# Substitutions in a minibinder against an Mrr domain protein

The target was the restriction endonuclease type IV Mrr domain-containing protein from Limosilactobacillus reuteri, possibly a single domain of it.

Target sequence: MSASAASEVYKRQALLYEILGYKSEATKKSGDQGADVIIVDPKTGIKSVIQIKKYTSKVSNSAIQQVIAAKAFYNAQEAIVMTTNYFTKSAIDLAENTGVILYDRDQFSAFISRVYKL

Starting binder: MKTEEEEFLEFVRREGRPLLEYIRRLAEIAERGEGEEAERAYRELRKAVPPTVFIILLMYEEELEERRQ

In silico complex, binder last:
């Protein structure tokens, strides 16, 4: 990987830190206990664990179970699962009963489109 | 012919930069503003940061894949 390309990626993540004050960590290693990203709100200290599912099929309730375990392991206050697809009904039901926050393709599309209306 | 997921990812890559500017503006209002306007900006910022992190990662995932070859 060239230093220029790696520097560009780190600059974009560093921009998020500098503007928002949020700390984020990628937890990509095996045994990272079910979280891909951890963020901390600098104003409140609220820690969120995020699992990212980029699949061609719907995300099942097992992803919800994994992020719940990650929340406990990392002593976080919020647990979030994000996908470029959709969730199964059982995943949605589990998330509603456990307080896990879900983002599917439609929610992302709506979020981006709302920004464009500004 | 593109799949729905491929179309979505192209949409994110094309449109994600205005999202960063939106988030930057929210952060400025929340930090420098006062009263209810600043509080509303902060509440919107809190909601926006997690999906923004995901969108940023989606935008640059292709660059990382190319560098691994």
């Amino acid at each position: 990987m060239s230093a220029s390309a790696a520097s560009e990626v780190y600059k974009r993540q560093a921009l998020l830190y500098e503007i928002l004050g949020y700390k984020s960590e990628a937890t990509k290693k095996s045994g990272d206990q079910g979280a891909d990203v951890i963020i901390v709100d600098p104003k409140t200290g609220i820690k969120s664990v995020i699992q990212i599912k980029k699949y061609t099929s719907k995300v099942s309730n097992s992803a919800i179970q994994q992020v719940i375990a990650a929340k406990a392991f990392y002593n976080a206050q919020e647990a979030i699962v994000m996908t470029t697809n959709y969730f199964t009904k059982s995943a949605i039901d589990l998330a509603e009963n456990t307080g896990v926050i879900l983002y599917d393709r439609d929610q992302f599309s709506a979020f981006i489109s709302r920004v464009y209306k500004l | 012919m593109k799949t729905e997921e491929e179309e979505f990812l192209e949409f994110v890559r094309r449109e994600g930069r205005p999202l960063l500017e939106y988030i930057r503006r929210l952060a400025e209002i929340a930090e420098r503003g006062e009263g209810e306007e600043a509080e509303r900006a902060y509440r919107e910022l809190r909601k926006a940061v997690p999906p923004t992190v995901f969108i940023i990662l989606l935008m640059y995932e292709e660059e990382l894949e190319e560098r691994r070859q």

All structures here were generated by a model, and all effects on binding were predicted from them rather than measured.

## The binder's two helices

Y22F, in the binder's first helix, scored far below the starting design, which served as the template, the best design so far. The tyrosine had rested against target V115 and L118. Phenylalanine removed only a hydroxyl, yet the model could no longer place the binder reliably, a result those contacts did not explain.

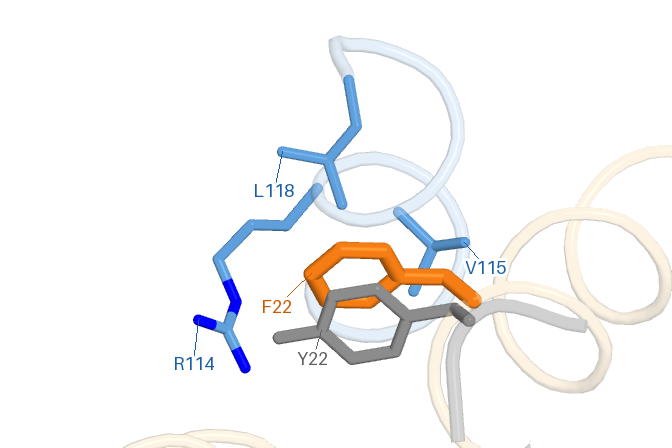
Y22F laid onto the earlier pose near target R114, V115 and L118, with the old side chain gray, the new one orange and target residues blue. Here and below, any dashes link polar atoms that lie close in one sampled model; the discussion ignores those that don't recur across predictions.

P18R, in the same helix, left the predicted chance of binding about unchanged. Proline and arginine both lay against target Y116, so the arginine's aliphatic stem may have stood in for the proline ring.

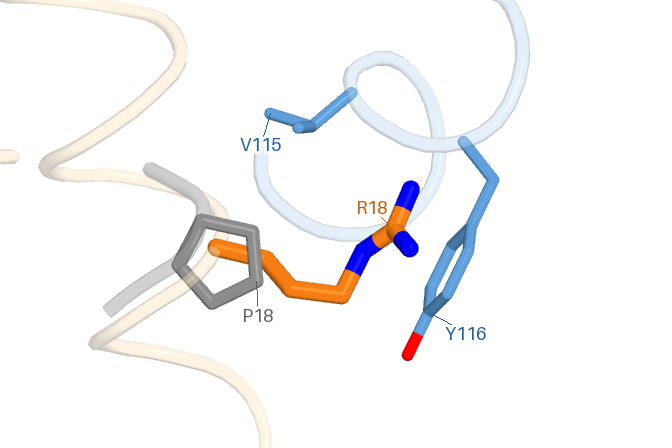
P18R beside target V115 and Y116.

In the second helix, R46K scored level with the template. Arginine had formed salt bridges with target D41 and E78, whereas lysine only grazed target Y22 and D41. Either the bridges mattered little, or new contacts from binder E5 and L9 to target Y55 compensated.

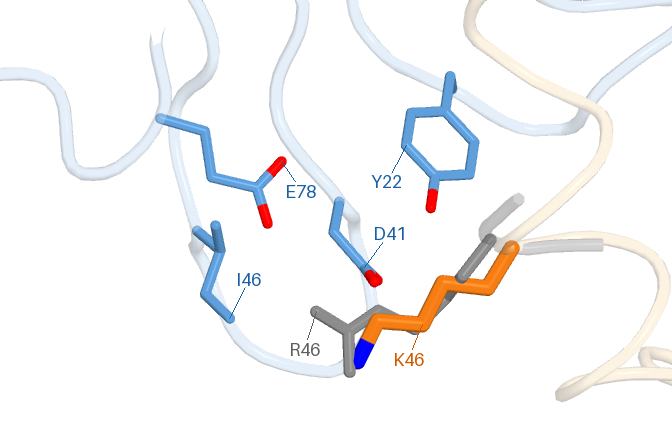
R46K near target Y22, D41 and E78.

Together, E5R and L19P made the binder less likely to bind, by the model. In the first helix, E5 had hydrogen-bonded to target T84, and L19 had leaned on target F111 and V115. The variant had no dependable pose. A mid-helix proline removes a backbone hydrogen bond and was a plausible cause, but the pair left the blame unresolved.

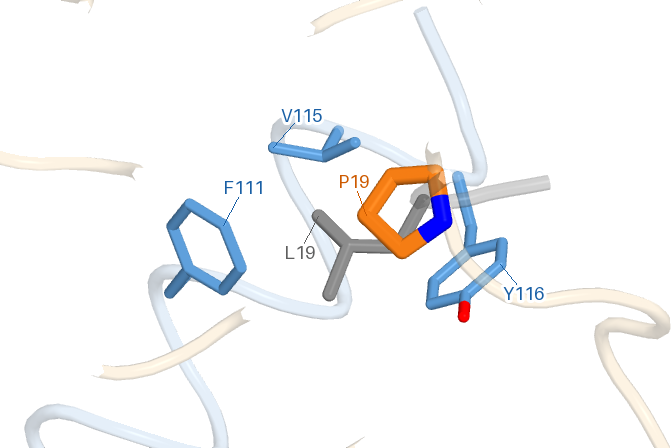
L19P near target F111, V115 and Y116.

## The later turns of the second helix

E63Y scored far above the template and replaced it. Glutamate had formed a salt bridge with target R12, while tyrosine made no lasting contact with the target. The whole pose shifted. Binder E5 and F8 left target T84 for L15 and R12, respectively, and binder E4 lost its bridge to target R105 and came near target E8. Giving up the bridge at position 63 may have allowed a better overall fit.

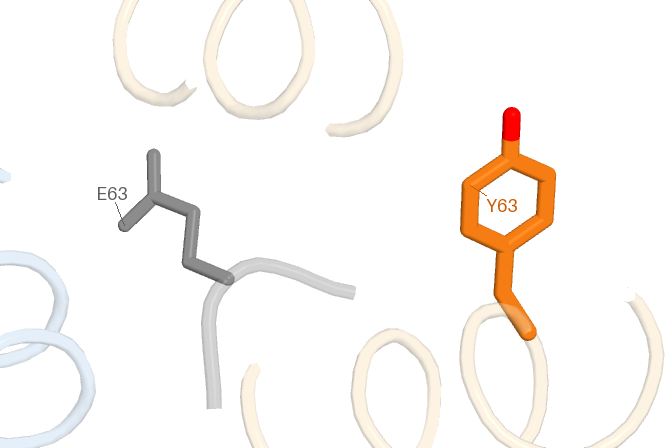
E63Y, with the old binder laid onto the new pose and no target residue close enough to draw.

With L57K, the model judged binding less likely. Leucine had nestled against target R12, Q13 and L16. Lysine kept only Q13 and brought its positive charge close to target K54. Lost nonpolar packing and charge repulsion probably both contributed.

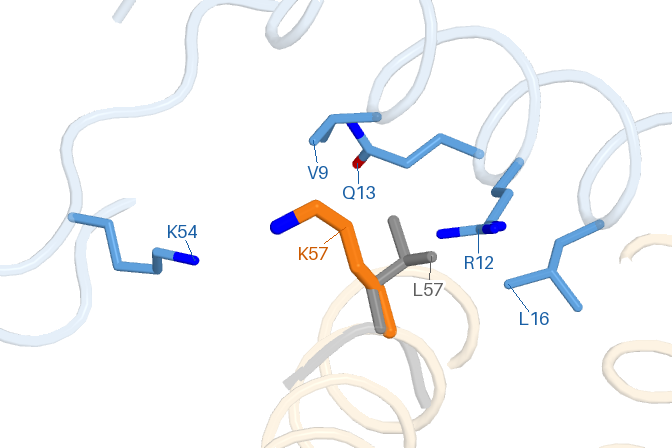
L57K among target R12, Q13, L16 and K54.

## Around the target's strands and last helix

Y22F combined with P50H scored above the template and became the new one. Binder F22 touched target F111 and V115, as tyrosine had in the shifted pose. In the second helix, P50 had contacted only target M82, while histidine also reached I80 and Y103, and both touched and hydrogen-bonded to Y17. Its polar ring seemed to suit these aromatic and aliphatic neighbors, but neither substitution could be credited from this variant alone. Y22F, so costly earlier, was at least tolerated in this setting.

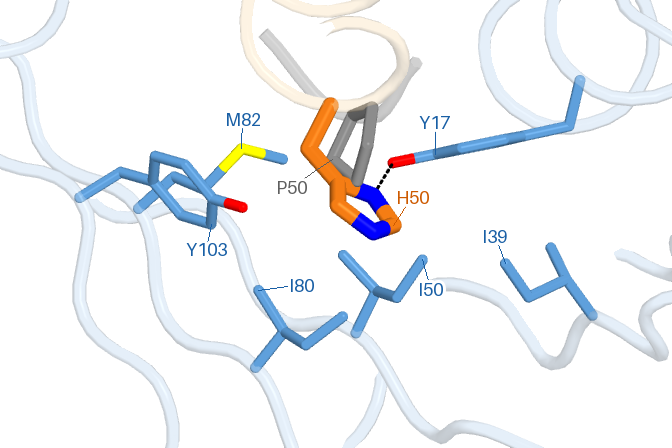
P50H among target Y17, I80, M82 and Y103.

The second-helix pair E44D and H50W scored below the template. Aspartate preserved the salt bridge to target R114. Tryptophan stayed on target I80 and M82 and reached I101, but lost Y17 and Y103. Binder K47 also lost a backbone hydrogen bond to target Y103, and binder T52 came off target L20 and F111. The large indole may have displaced its neighbors, although E44D could not be excluded.

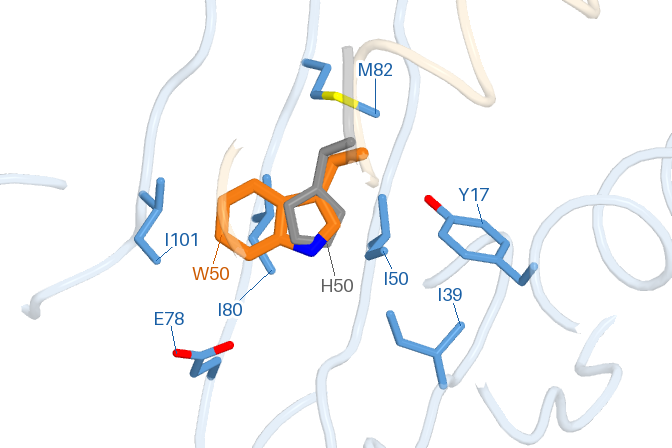
H50W near target Y17, I80, M82 and I101.

R46K with P51L was about as likely to bind as the template, by the model. Lysine kept the salt bridge to target E78 but not the one to D41. At binder position 51, leucine covered the same aromatic patch as proline: target Y103, F108 and F111. Both substitutions broadly conserved the local chemistry.

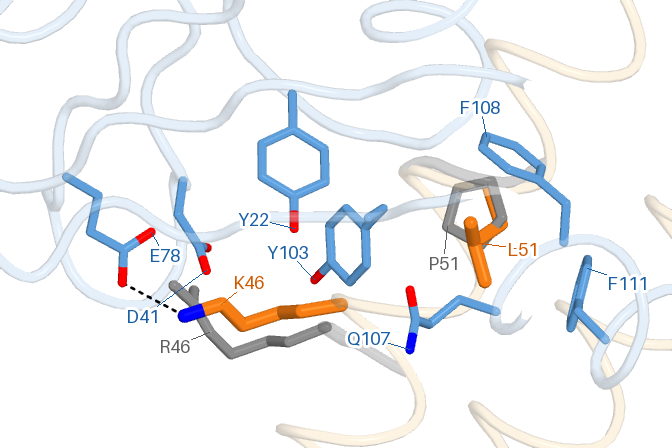
P51L and R46K with target D41, E78, Y103, F108 and F111.

R46K alone again scored on a par with the template. Of arginine's partners, target D41 and E78, lysine retained E78, and nothing shifted elsewhere. The bridge to D41 thus appeared dispensable.

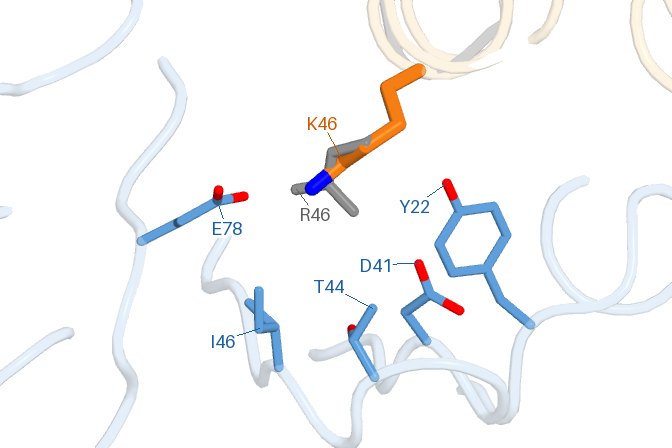
R46K beside target D41 and E78.

P51L alone also made little difference to the predicted binding. Leucine took over proline's contacts with target Y103, F108 and F111, while binder T52 lost its contacts and binder V49 and I55 gained target Y17 and F108. The aromatic patch seemed to accept either nonpolar side chain, and the previous pair had evidently concealed no large opposing effects.

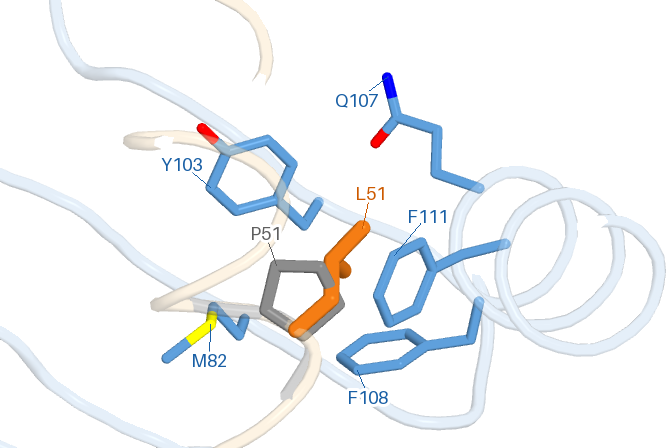
P51L against target Y103, F108 and F111.

At the next position, T52A scored about the same as the template. Threonine had touched target L20 and F111, and the smaller alanine reached only F111. The binder's own L20 gained contact with target L20, perhaps making up the difference.

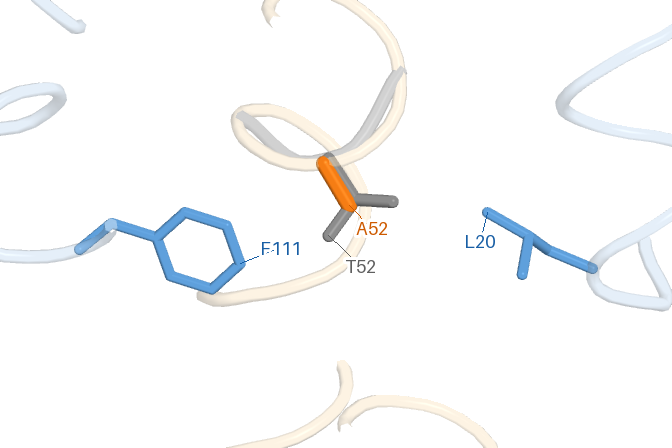
T52A beside target L20 and F111.

## The start of the first helix

E4D left the binder no more or less likely to bind, by the model. Glutamate had sat near the like charge of target E8, and the shorter aspartate had no consistent target partner. Any repulsion at this exposed end was probably weak.

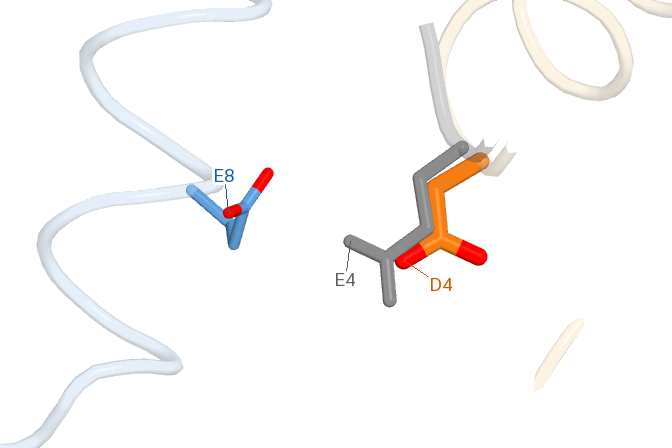
E4D near target E8.

E5R, without L19P, scored even with the template. Arginine lay on target L15 as glutamate had, suggesting that the contact used the side chain's stem regardless of charge. This pointed toward L19P as the cause of the earlier pair's decline, though only tentatively, since E5 had then faced target T84.

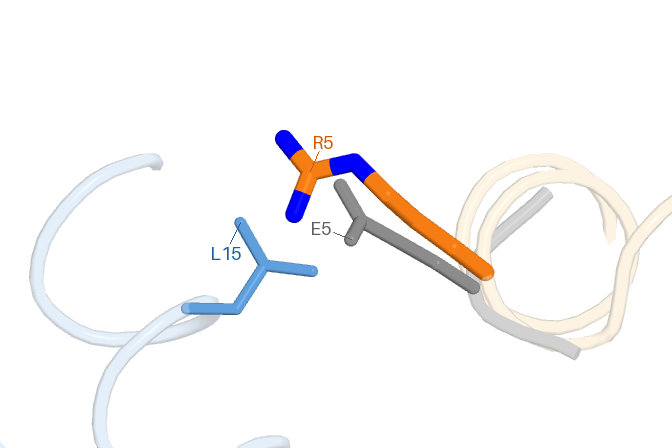
E5R beside target L15.

## The middle of the second helix

Reverting position 50 with H50P gave a variant that scored close to the template. Proline kept only target M82, giving up the hydrogen bond to Y17 and the packing on Y17, I80 and Y103. Histidine's richer contacts therefore seemed unnecessary, and their loss alone was unlikely to explain the drop with E44D and H50W. Because this variant retained F22, Y22F may have supplied much of the earlier pair's gain, though its unchanged contacts did not show how.

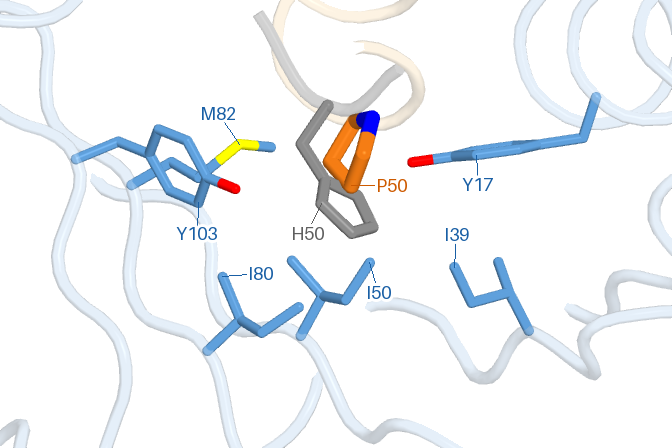
H50P among target Y17, I80, M82 and Y103.

V49P and L58P together made binding far less likely, by the model. Binder V49 had rested on target L20 and Y22, and binder L58 on target T84. No reliable pose emerged. The added prolines probably distorted the helix carrying most of the interface, but their separate effects were unknown. Proline's acceptance at positions 50 and 51 did not extend to this pair.

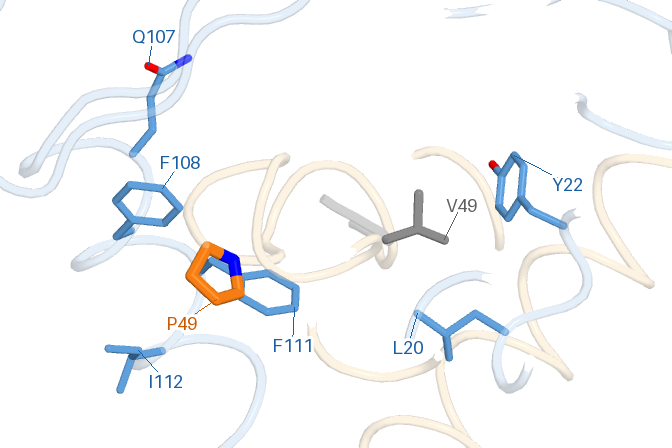
V49P laid onto the earlier pose, near target L20, Y22 and F111.

## Polar positions at the rim

E5Q, in the first helix, scored alongside the template. Glutamine maintained glutamate's contact with target L15. Acidic, basic and neutral side chains had now fared alike here, consistent with charge mattering little in this pose.

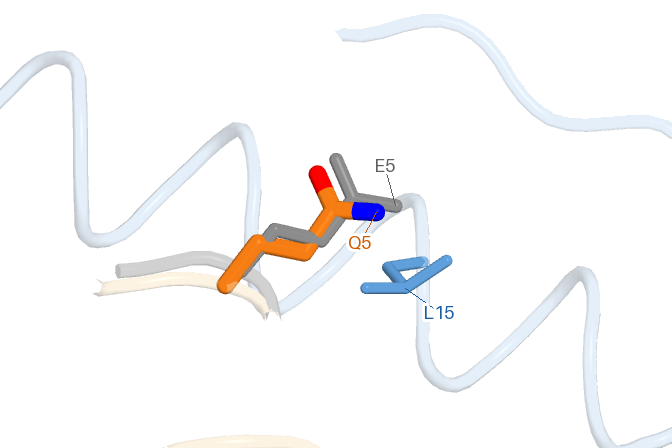
E5Q beside target L15.

Late in the second helix, E61Q did not appreciably alter the modelled chance of binding. The salt bridge to target K54 became a hydrogen bond, so a neutral polar partner appeared sufficient for that lysine.

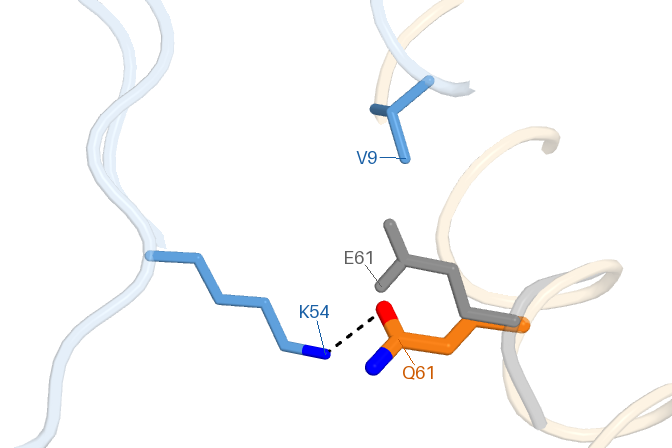
E61Q near target V9 and K54.

## The assembled interface

The best design carried Y22F, P50H and E63Y. It scored far above the starting binder, and its interface was predicted with confidence.

Final binder: MKTEEEEFLEFVRREGRPLLEFIRRLAEIAERGEGEEAERAYRELRKAVHPTVFIILLMYEEYLEERRQ

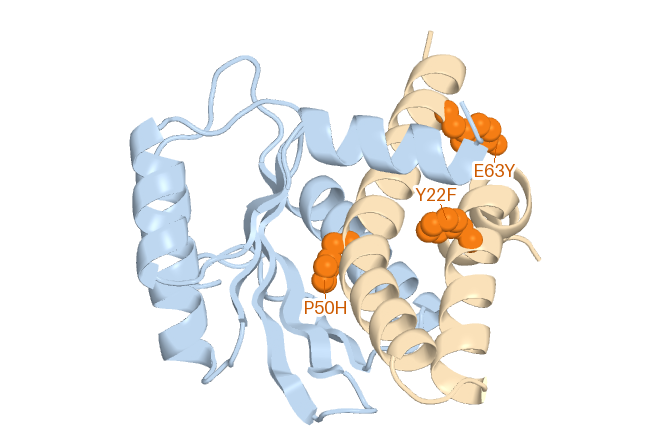
The final complex, with the target pale blue, the binder pale orange and the side chains that differ from the start as orange spheres.

The predictions favored a largely nonpolar interface presented by intact helices. Binder L19, F22, A48, P51 and I55 surrounded target F111, and binder F54 lay among target I52, M82 and F108. Binder F8, V12, V53, I56 and L57 covered target L16 and its neighbors. Many of these positions were never varied, so their importance was inferred from contacts.

Among those tested, position 57 favored leucine over a positive charge near target K54. Position 51 accepted proline or leucine, position 52 threonine or alanine, and position 50 histidine or proline. Phenylalanine suited position 22 only in the later background. The largest predicted gain came from tyrosine in place of glutamate at 63, accompanied by a new pose rather than a direct contact. Positions 4, 5, 18, 46 and 61 tolerated the polar alternatives tried, and individual salt bridges seemed to count for little.

The predictions argued against lysine at 57 and, less specifically because they came in pairs, against prolines at 19, 49 and 58 and against tryptophan at 50 with aspartate at 44.